# Mutating a minibinder against a Comamonas GspH domain protein

## The starting interface

The starting design was an 85-residue helical minibinder against a general secretion pathway GspH domain-containing protein from Comamonas. All structures and changes in binding came from computation, not experiment.

Target sequence: MVRSAMSSAAGEFQASVLRARNEAANKNICTTMCLSTTTNADAPSCDTKGENDWQKGWIIFLNLDCDSSLNSPKKSNDVFFVRQDGDPNILIQSQSSPAVRKISFNSRGYNALSNATELDLIYQTSNNINTKKYGINICLDALGRTRLIPGNNSCSNYK

Starting binder: DDSYANFFQTPQQAYDFAKNIYRYFRRGDATLDDLEYAFKAVRAFLEKAKRRGLPPDYKDKNGDVSLKDLYDLYYVLRDVIREHQ

Modelled complex:
């Protein structure tokens, strides 16, 4: 049950990353996928207030100027994917400093973020106790490739 | 256009991207075309920084990589690419 829920959440995040990358290639533009706490607004935008848990929601939008710093889509119709907030017992967060809260792709599928990015899926029990037993880490590299690895492994060793 | 230059916001981002591509290239996991892209992307960022008059020791407040460090990587990439042409 927990293992299945964790795998499903990881797969959903990975599918969104692939969707952002593929859309950038298909439209020959840049895209941005970002953590968003305004997913039910008319004009959703990237969170700028320090949220680190992607289970609060995310959006993917067209980034025509290819400006990886962009947080507010230039037009509301540039947003082509919205994921509402998810299971509160599953956290999806980076441990890096600064936290990874935005992922951009260019038309060749390259990722704008530094180094092999690691997003950790952590199950939080009903007592708010985090368990790493069923953890999954999502690795994203500069070539735009993703891989799911066990939570006790590091993306820095990803092959 | 200048899509390469706007894709990276800091010297750290450009450096880390190109360093990773170079590492993948050395181990056979990326192609010469990938390395040439990384070289062009770094060059575009450096040209933008030069037009803005940024000094060689410029770096993001949260980063460890200066423009000087990025120029050093640029010349490494240039030389590696020349060896393979």
């Amino acid at each position: 049950m927990v293992r299945s829920a964790m795998s499903s959440a990881a797969g959903e995040f990975q599918a969104s990353v692939l969707r952002a990358r593929n859309e950038a290639a298909n439209k020959n533009i840049c895209t941005t996928m970002c953590l968003s706490t305004t997913t039910n607004a008319d004009a959703p935008s990237c969170d700028t207030k320090g949220e680190n848990d992607w289970q609060k929601g995310w959006i993917i939008f067209l980034n025509l100027d290819c400006d990886s710093s962009l947080n507010s889509p230039k037009k509301s119709n540039d947003v082509f994917f919205v994921r509402q907030d998810g299971d509160p017992n599953i956290l999806i967060q980076s441990q890096s400093s600064p936290a990874v809260r935005k992922i951009s792709f260019n038309s060749r599928g390259y990722n704008a973020l530094s180094n092999a990015t690691e997003l950790d899926l952590i199950y939080q029990t009903s007592n708010n106790i985090n368990t790493k037993k069923y953890g999954i880490n999502i690795c994203l590299d500069a070539l735009g490739r993703t891989r799911l690895i066990p939570g006790n492994n590091s993306c820095s060793n990803y092959k | 256009d200048d899509s390469y230059a706007n894709f990276f916001q800091t010297p750290q981002q450009a450096y880390d991207f190109a360093k990773n591509i170079y590492r993948y290239f050395r181990r056979g996991d990326a192609t010469l075309d990938d390395l040439e892209y990384a070289f062009k992307a770094v060059r575009a960022f450096l040209e933008k920084a030069k037009r803005r008059g940024l000094p060689p020791d410029y770096k993001d407040k949260n980063g460890d990589v200066s423009l000087k460090d990025l120029y050093d990587l640029y010349y490494v990439l240039r030389d590696v690419i020349r060896e393979h042409q």

The binder sat mostly against target loops. On its first helix, Phe17, Ile21 and Tyr24 covered a patch formed by target Tyr110, Asp141, Ala142 and Leu143, while Asn20 hydrogen-bonded to target Asn115. Binder Asp29, in the next loop, formed a salt bridge with target Arg145, and Asp34 and Tyr37 on the second helix both met target Tyr110. In the binder's N-terminal loop, Phe7 nestled among target Cys30, Cys66, Ser104 to Asn106 and Tyr110 to Ala112.

## The N-terminal loop and the helices

Q9F/D34S was predicted to bind far more weakly than the starting design. Binder Gln9 had hydrogen-bonded to target Asp67, and binder Asp34 to target Tyr110. A phenyl ring cannot make the first bond, and serine may be too short for the second. The mutant could not be placed reliably, and neither mutation could be blamed alone.

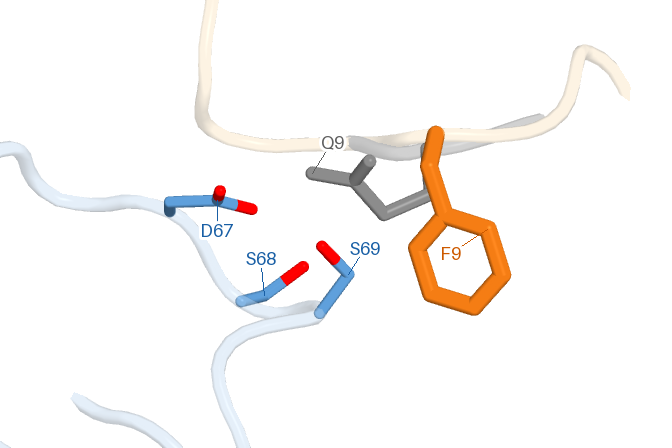
Q9F laid onto the earlier pose near target Asp67, Ser68 and Ser69, with the old side chain gray, the new one orange and target residues blue. Dashes in these pictures mark polar contacts in a single prediction; a bond that most other predictions lack is treated as absent in the text.

The calculation favored Q9G/I21V, which became the running best. Binder Gly9 gave up the bond to target Asp67, and Val21 only grazed target Ala142 and Leu143, where isoleucine had packed. Thinner contacts did not explain the gain, though glycine may have let the loop relax. The Gln9 bond was evidently dispensable here.

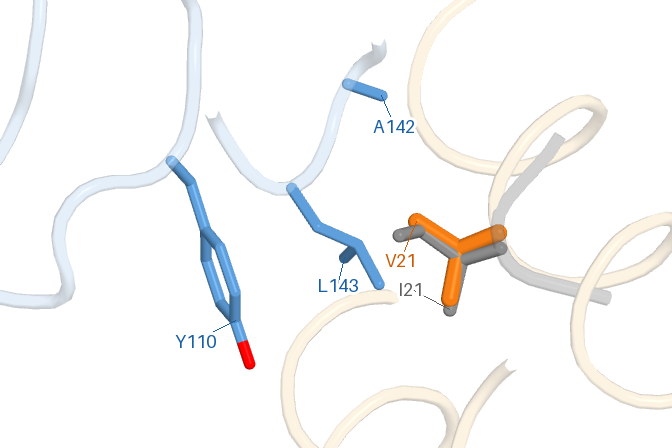
I21V beside target Tyr110, Ala142 and Leu143.

I81V, in the binder's third helix, was predicted to bind more tightly and was carried forward. Neither side chain had a lasting contact with the target. Elsewhere, binder Asn6 and Arg23 gained hydrogen bonds to the backbones of target Asp65 and Lys159, respectively, and binder Tyr24 settled against that lysine. Any effect of removing the methyl group was presumably indirect.

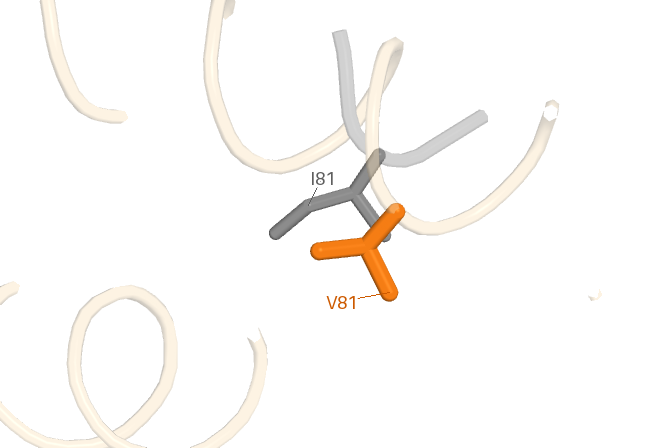
I81V, with no target residue near enough to draw.

## Around target Tyr110, Leu143 and Arg145

Y24R was strongly disfavored relative to the running best. Binder Tyr24 had rested on target Asp141, Leu143 and Lys159; arginine kept the first two and added a salt bridge to the aspartate. However, binder Arg23 and Arg27 lost their bonds to the backbone of target Lys159, and binder Asp34 lost a salt bridge to target Arg108. A new charge pair apparently could not replace the tyrosine.

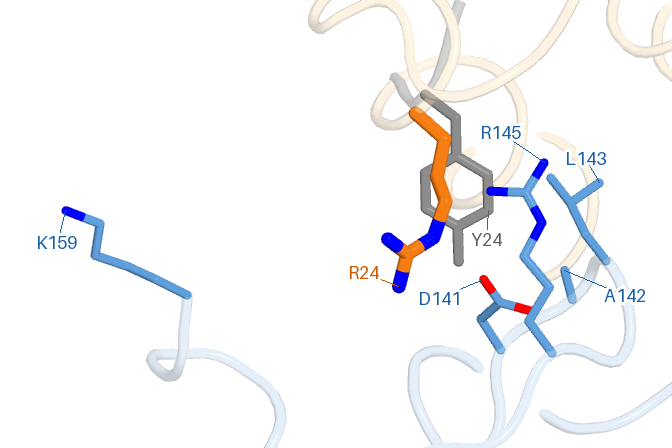
Y24R among target Asp141, Ala142, Leu143, Arg145 and Lys159.

For A30W/Y37F, predicted binding was much weaker. Binder Ala30 had lightly brushed target Leu143, while Tyr37 had hydrogen-bonded to target Asn106 and lain against target Arg108 and Tyr110. The mutant took a different pose, with Trp30 on target Ala15, Ser16, Arg19 and Phe81, and Phe37 on target Leu18 and Asn22. Extra bulk in the loop, the missing hydroxyl, or both may have undermined the original fit.

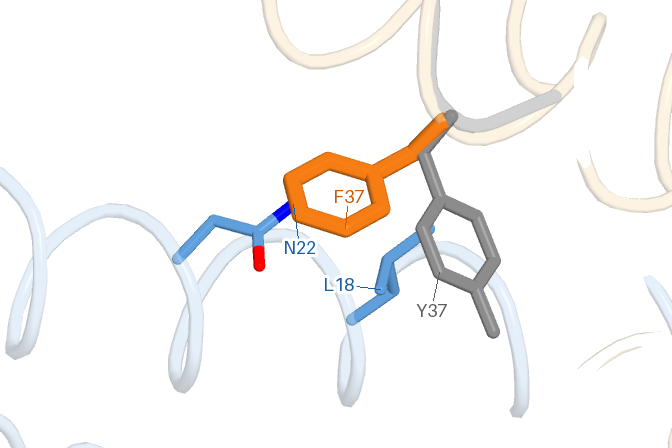
Y37F near target Leu18 and Asn22, with the old binder laid onto the new pose.

F17I was predicted to bind far more weakly. From the first helix, binder Phe17 had spanned target Tyr110 and Ala142, and with isoleucine no dependable pose emerged. A shorter, β-branched side chain probably could not cover both the aromatic ring and the methyl group.

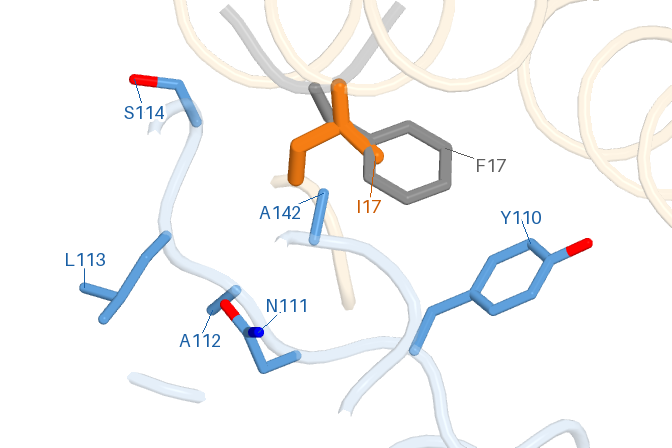
F17I with target Tyr110 to Ser114 and Ala142.

The calculation disfavored D29Q. This binder loop residue kept its backbone hydrogen bond to target Arg145, but neutral glutamine lost the salt bridge. Binder Arg23, Tyr24 and Arg27 also let go of target Lys159, suggesting that the charge pair helped to seat the neighboring helix.

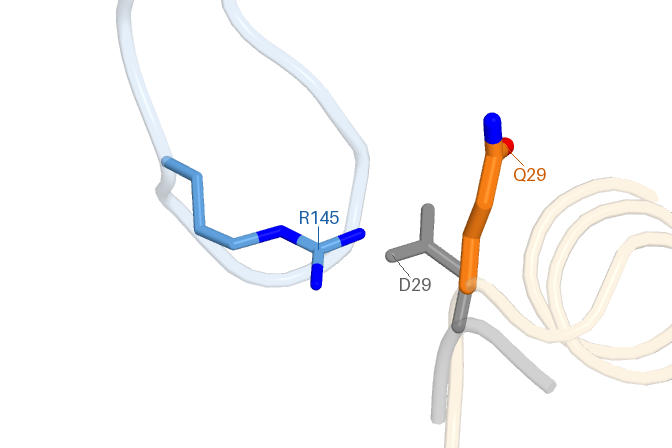
D29Q beside target Arg145.

With F17L, modelled binding fell far below that of the running best. The packing of binder Phe17 on target Tyr110 and Ala142 gave way to an uncertain placement. Leucine suits helices and has no β-branch, so branching alone was unlikely to explain the isoleucine result.

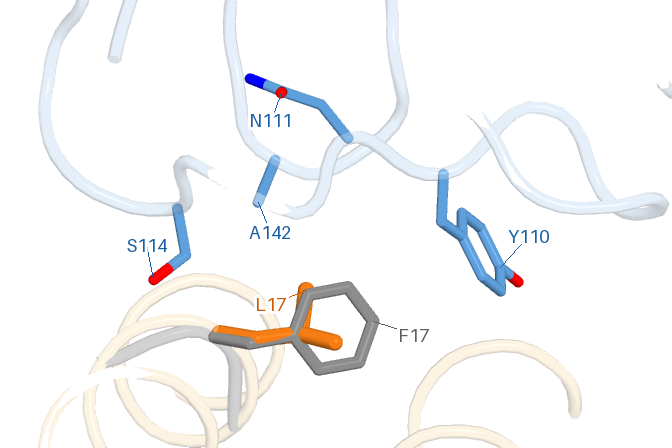
F17L laid onto the earlier pose, with target Tyr110, Asn111, Ser114 and Ala142.

F17M was also heavily disfavored. Methionine is long, flexible and hydrophobic, yet it yielded no trustworthy pose. Taken together, the substitutions at binder position 17 suggested that the surface between target Tyr110 and Ala142 needed a flat aromatic ring, beyond simple hydrophobicity.

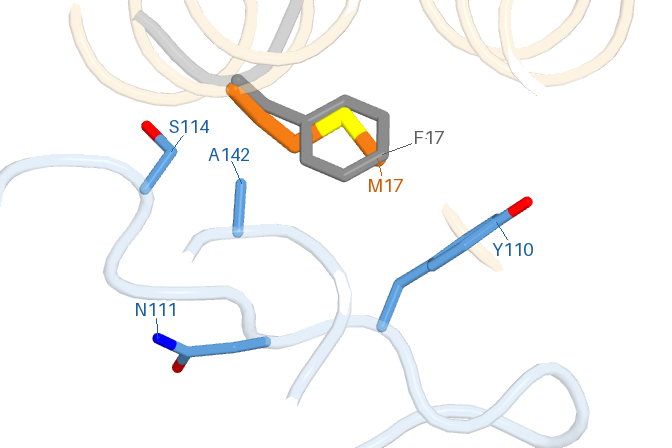
F17M laid onto the earlier pose, with target Tyr110, Asn111, Ser114 and Ala142.

D34A/Y37L was predicted to bind much more weakly. Binder Asp34 had paired with target Arg108 and hydrogen-bonded to target Tyr110, while binder Tyr37 had packed on both and bonded to target Asn106. Alanine and leucine offer none of that polar chemistry, and the mutant had no well-defined pose. The contributions of the two second-helix mutations were not separated.

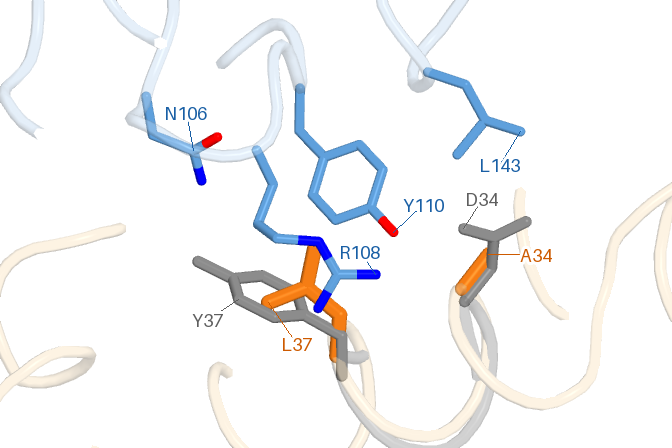
D34A/Y37L laid onto the earlier pose, with target Asn106, Arg108, Tyr110 and Leu143.

## The N-terminal side of the interface

The calculation strongly disfavored Q13E/F17L. Gln13, on the binder's first helix, had only skimmed target Ser68 and Ala112, whereas Phe17 had packed on target Tyr110 and Ala142. No reliable pose remained. Since F17L had done the same alone, the lost ring was probably sufficient, and little could be learned about the glutamate.

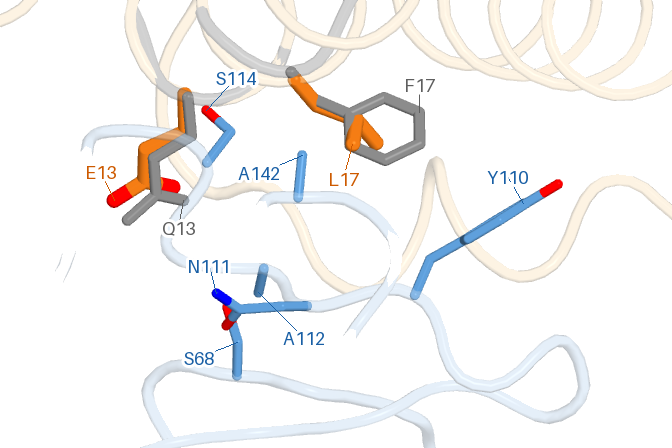
Q13E/F17L laid onto the earlier pose, near target Ser68, Tyr110, Ala112 and Ala142.

N6M/Y24T was predicted to bind more weakly. Binder Met6 lay against target Asp65 but lacked asparagine's hydrogen bond to its backbone. Binder Thr24 scarcely reached target Leu143 and Arg145, giving up the broad packing of tyrosine. Binder Arg23 and Arg27 also lost target Lys159, and binder Phe7 lost target Tyr110. Shortening residue 24 was a plausible cause, though it was not tested separately.

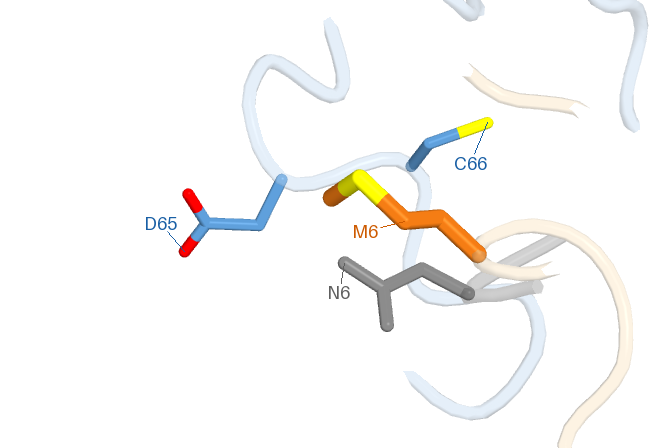
N6M beside target Asp65 and Cys66.

Q13L/Y37F was disfavored by a wide margin. It replaced a binder amide near target Ser68 and Ala112 with a hydrocarbon and removed the Tyr37 hydroxyl, the likely partner of target Asn106. The mutant could not be positioned with confidence. Every mutant lacking Tyr37 had fared badly, which hinted at a role for that hydroxyl, but each had carried a second mutation.

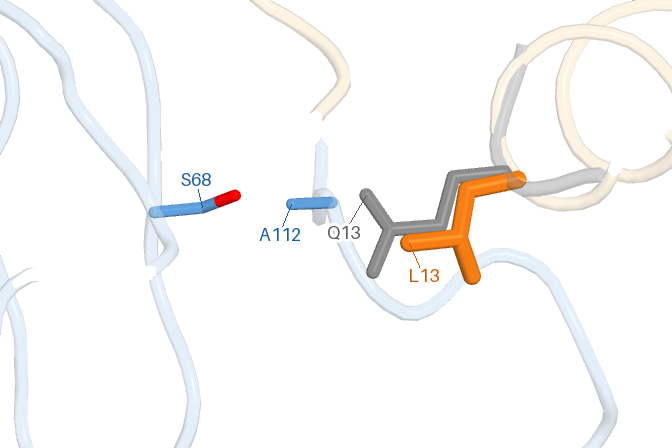
Q13L laid onto the earlier pose, beside target Ser68 and Ala112.

F7Q/Q13A was predicted to bind far more tightly and became the running best. Binder Phe7 had packed extensively, with backbone hydrogen bonds to target Cys66 and Ser68. Gln7 instead hydrogen-bonded to target Asn106 and leaned on target Leu113. Binder Ala13 made no persistent contact, and binder Phe17 gained target Ala112, which both replaced residues had touched. The pair may have made room for that ring while adding a polar contact, but the credit could not be divided.

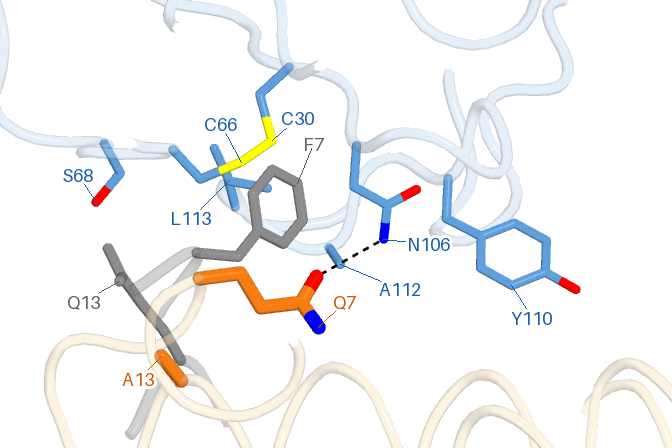
F7Q/Q13A among target Cys30, Cys66, Ser68, Asn106, Tyr110, Ala112 and Leu113.

## The outer helical surfaces

Y75R left predicted binding about the same and was not kept. Neither tyrosine nor arginine at this site on the binder's third helix engaged the target steadily, which probably explained the tolerance for an added charge.

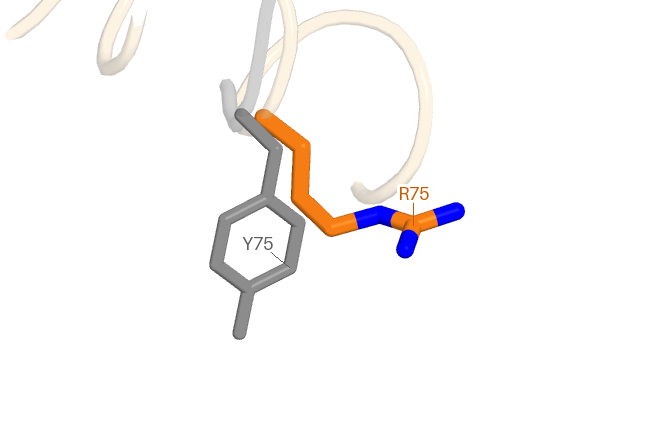
Y75R, with no target residue near enough to draw.

D16N/R52Q was neither favored nor disfavored, so the running best stood. Binder residue 16, on the first helix, just brushed target Asn115 as either acid or amide, and residue 52, on the second, had no lasting target contact. Removing these opposite charges together appeared to matter little.

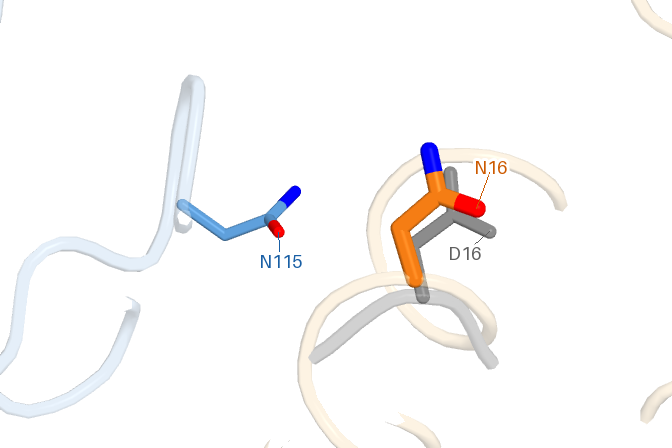
D16N beside target Asn115.

## Around target Ala142 and Lys159

Y24M/G63D was predicted to bind far more weakly. In the running best, binder Tyr24 packed on target Asp141, Ala142, Leu143 and Lys159 and hydrogen-bonded to the alanine's backbone. Methionine retained only target Asp141 and Leu143. Binder Arg23 lost its bond to target Lys159, and binder Asp29 its salt bridge to target Arg145. Binder loop residue 63 made no steady contact either way, so position 24 was the likelier cause, although replacing a loop glycine can carry its own cost.

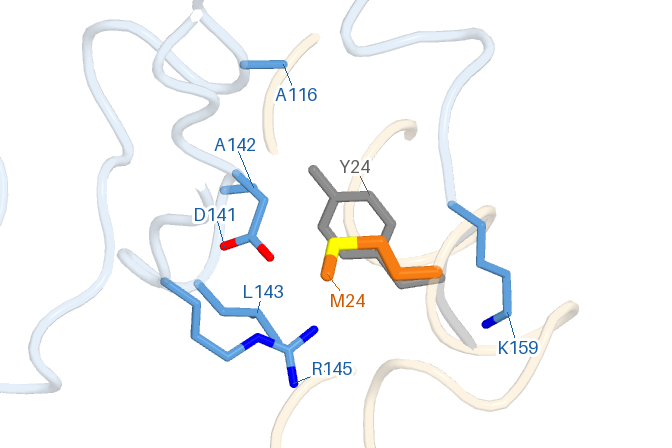
Y24M among target Ala116, Asp141, Ala142, Leu143, Arg145 and Lys159.

The calculation strongly disfavored Y24F. The binder's ring still lay on target Asp141, Leu143 and Lys159, but both the packing on target Ala142 and the hydrogen bond to its backbone disappeared. Only a hydroxyl had been removed, which suggested that this site needed a ring holding a polar tip in place, something none of the replacements for Tyr24 had offered.

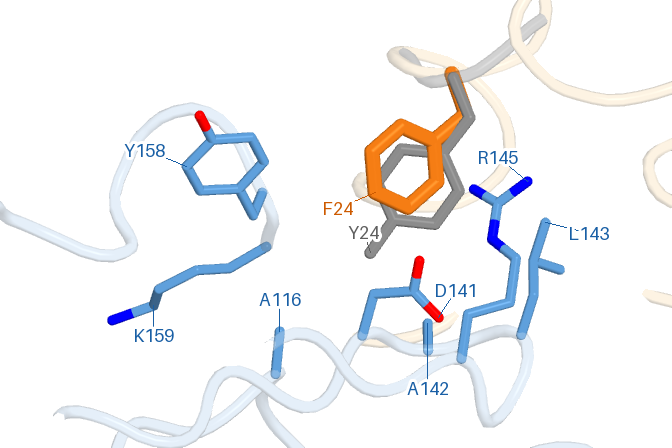
Y24F among target Ala116, Asp141, Ala142, Leu143, Arg145, Tyr158 and Lys159.

## The whole interface

The best design overall carried F7Q/Q9G/Q13A/I21V/I81V. It was predicted to bind far more tightly than the starting design, and its interface was modelled with confidence.

Final binder: DDSYANQFGTPQAAYDFAKNVYRYFRRGDATLDDLEYAFKAVRAFLEKAKRRGLPPDYKDKNGDVSLKDLYDLYYVLRDVVREHQ

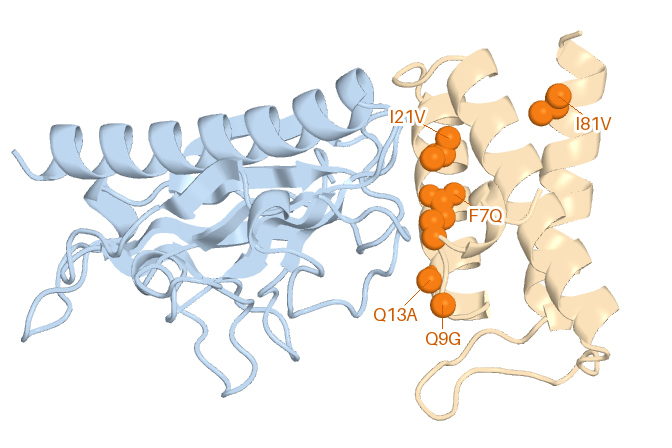
The final complex, with the target pale blue, the binder pale orange and side chains that differ from the start as orange spheres.

The predictions favored a binder anchored by aromatic residues on its first helix: Phe17 across target Tyr110, Ala112 and Ala142, and Tyr24 against target Asp141 to Leu143 and Lys159, with its hydroxyl available to the target backbone. They also favored an acid at binder position 29, opposite target Arg145. On the second helix, binder Asp34 bonded to target Tyr110 and binder Tyr37 to target Asn106; both seemed worth keeping, though the evidence came from double mutants. Binder Asp33 paired with target Arg108 but was never varied.

Near the binder's N-terminus, the calculation preferred polar Gln7 together with small Ala13, even over a well-packed phenylalanine. It also favored Gly9 with Val21, and Val81, for reasons the contacts left unclear. The changes to avoid, by these predictions, were aliphatic side chains at binder position 17, replacement of Tyr24 even by phenylalanine, a neutral residue at 29, and stripping the polar groups from 34 and 37.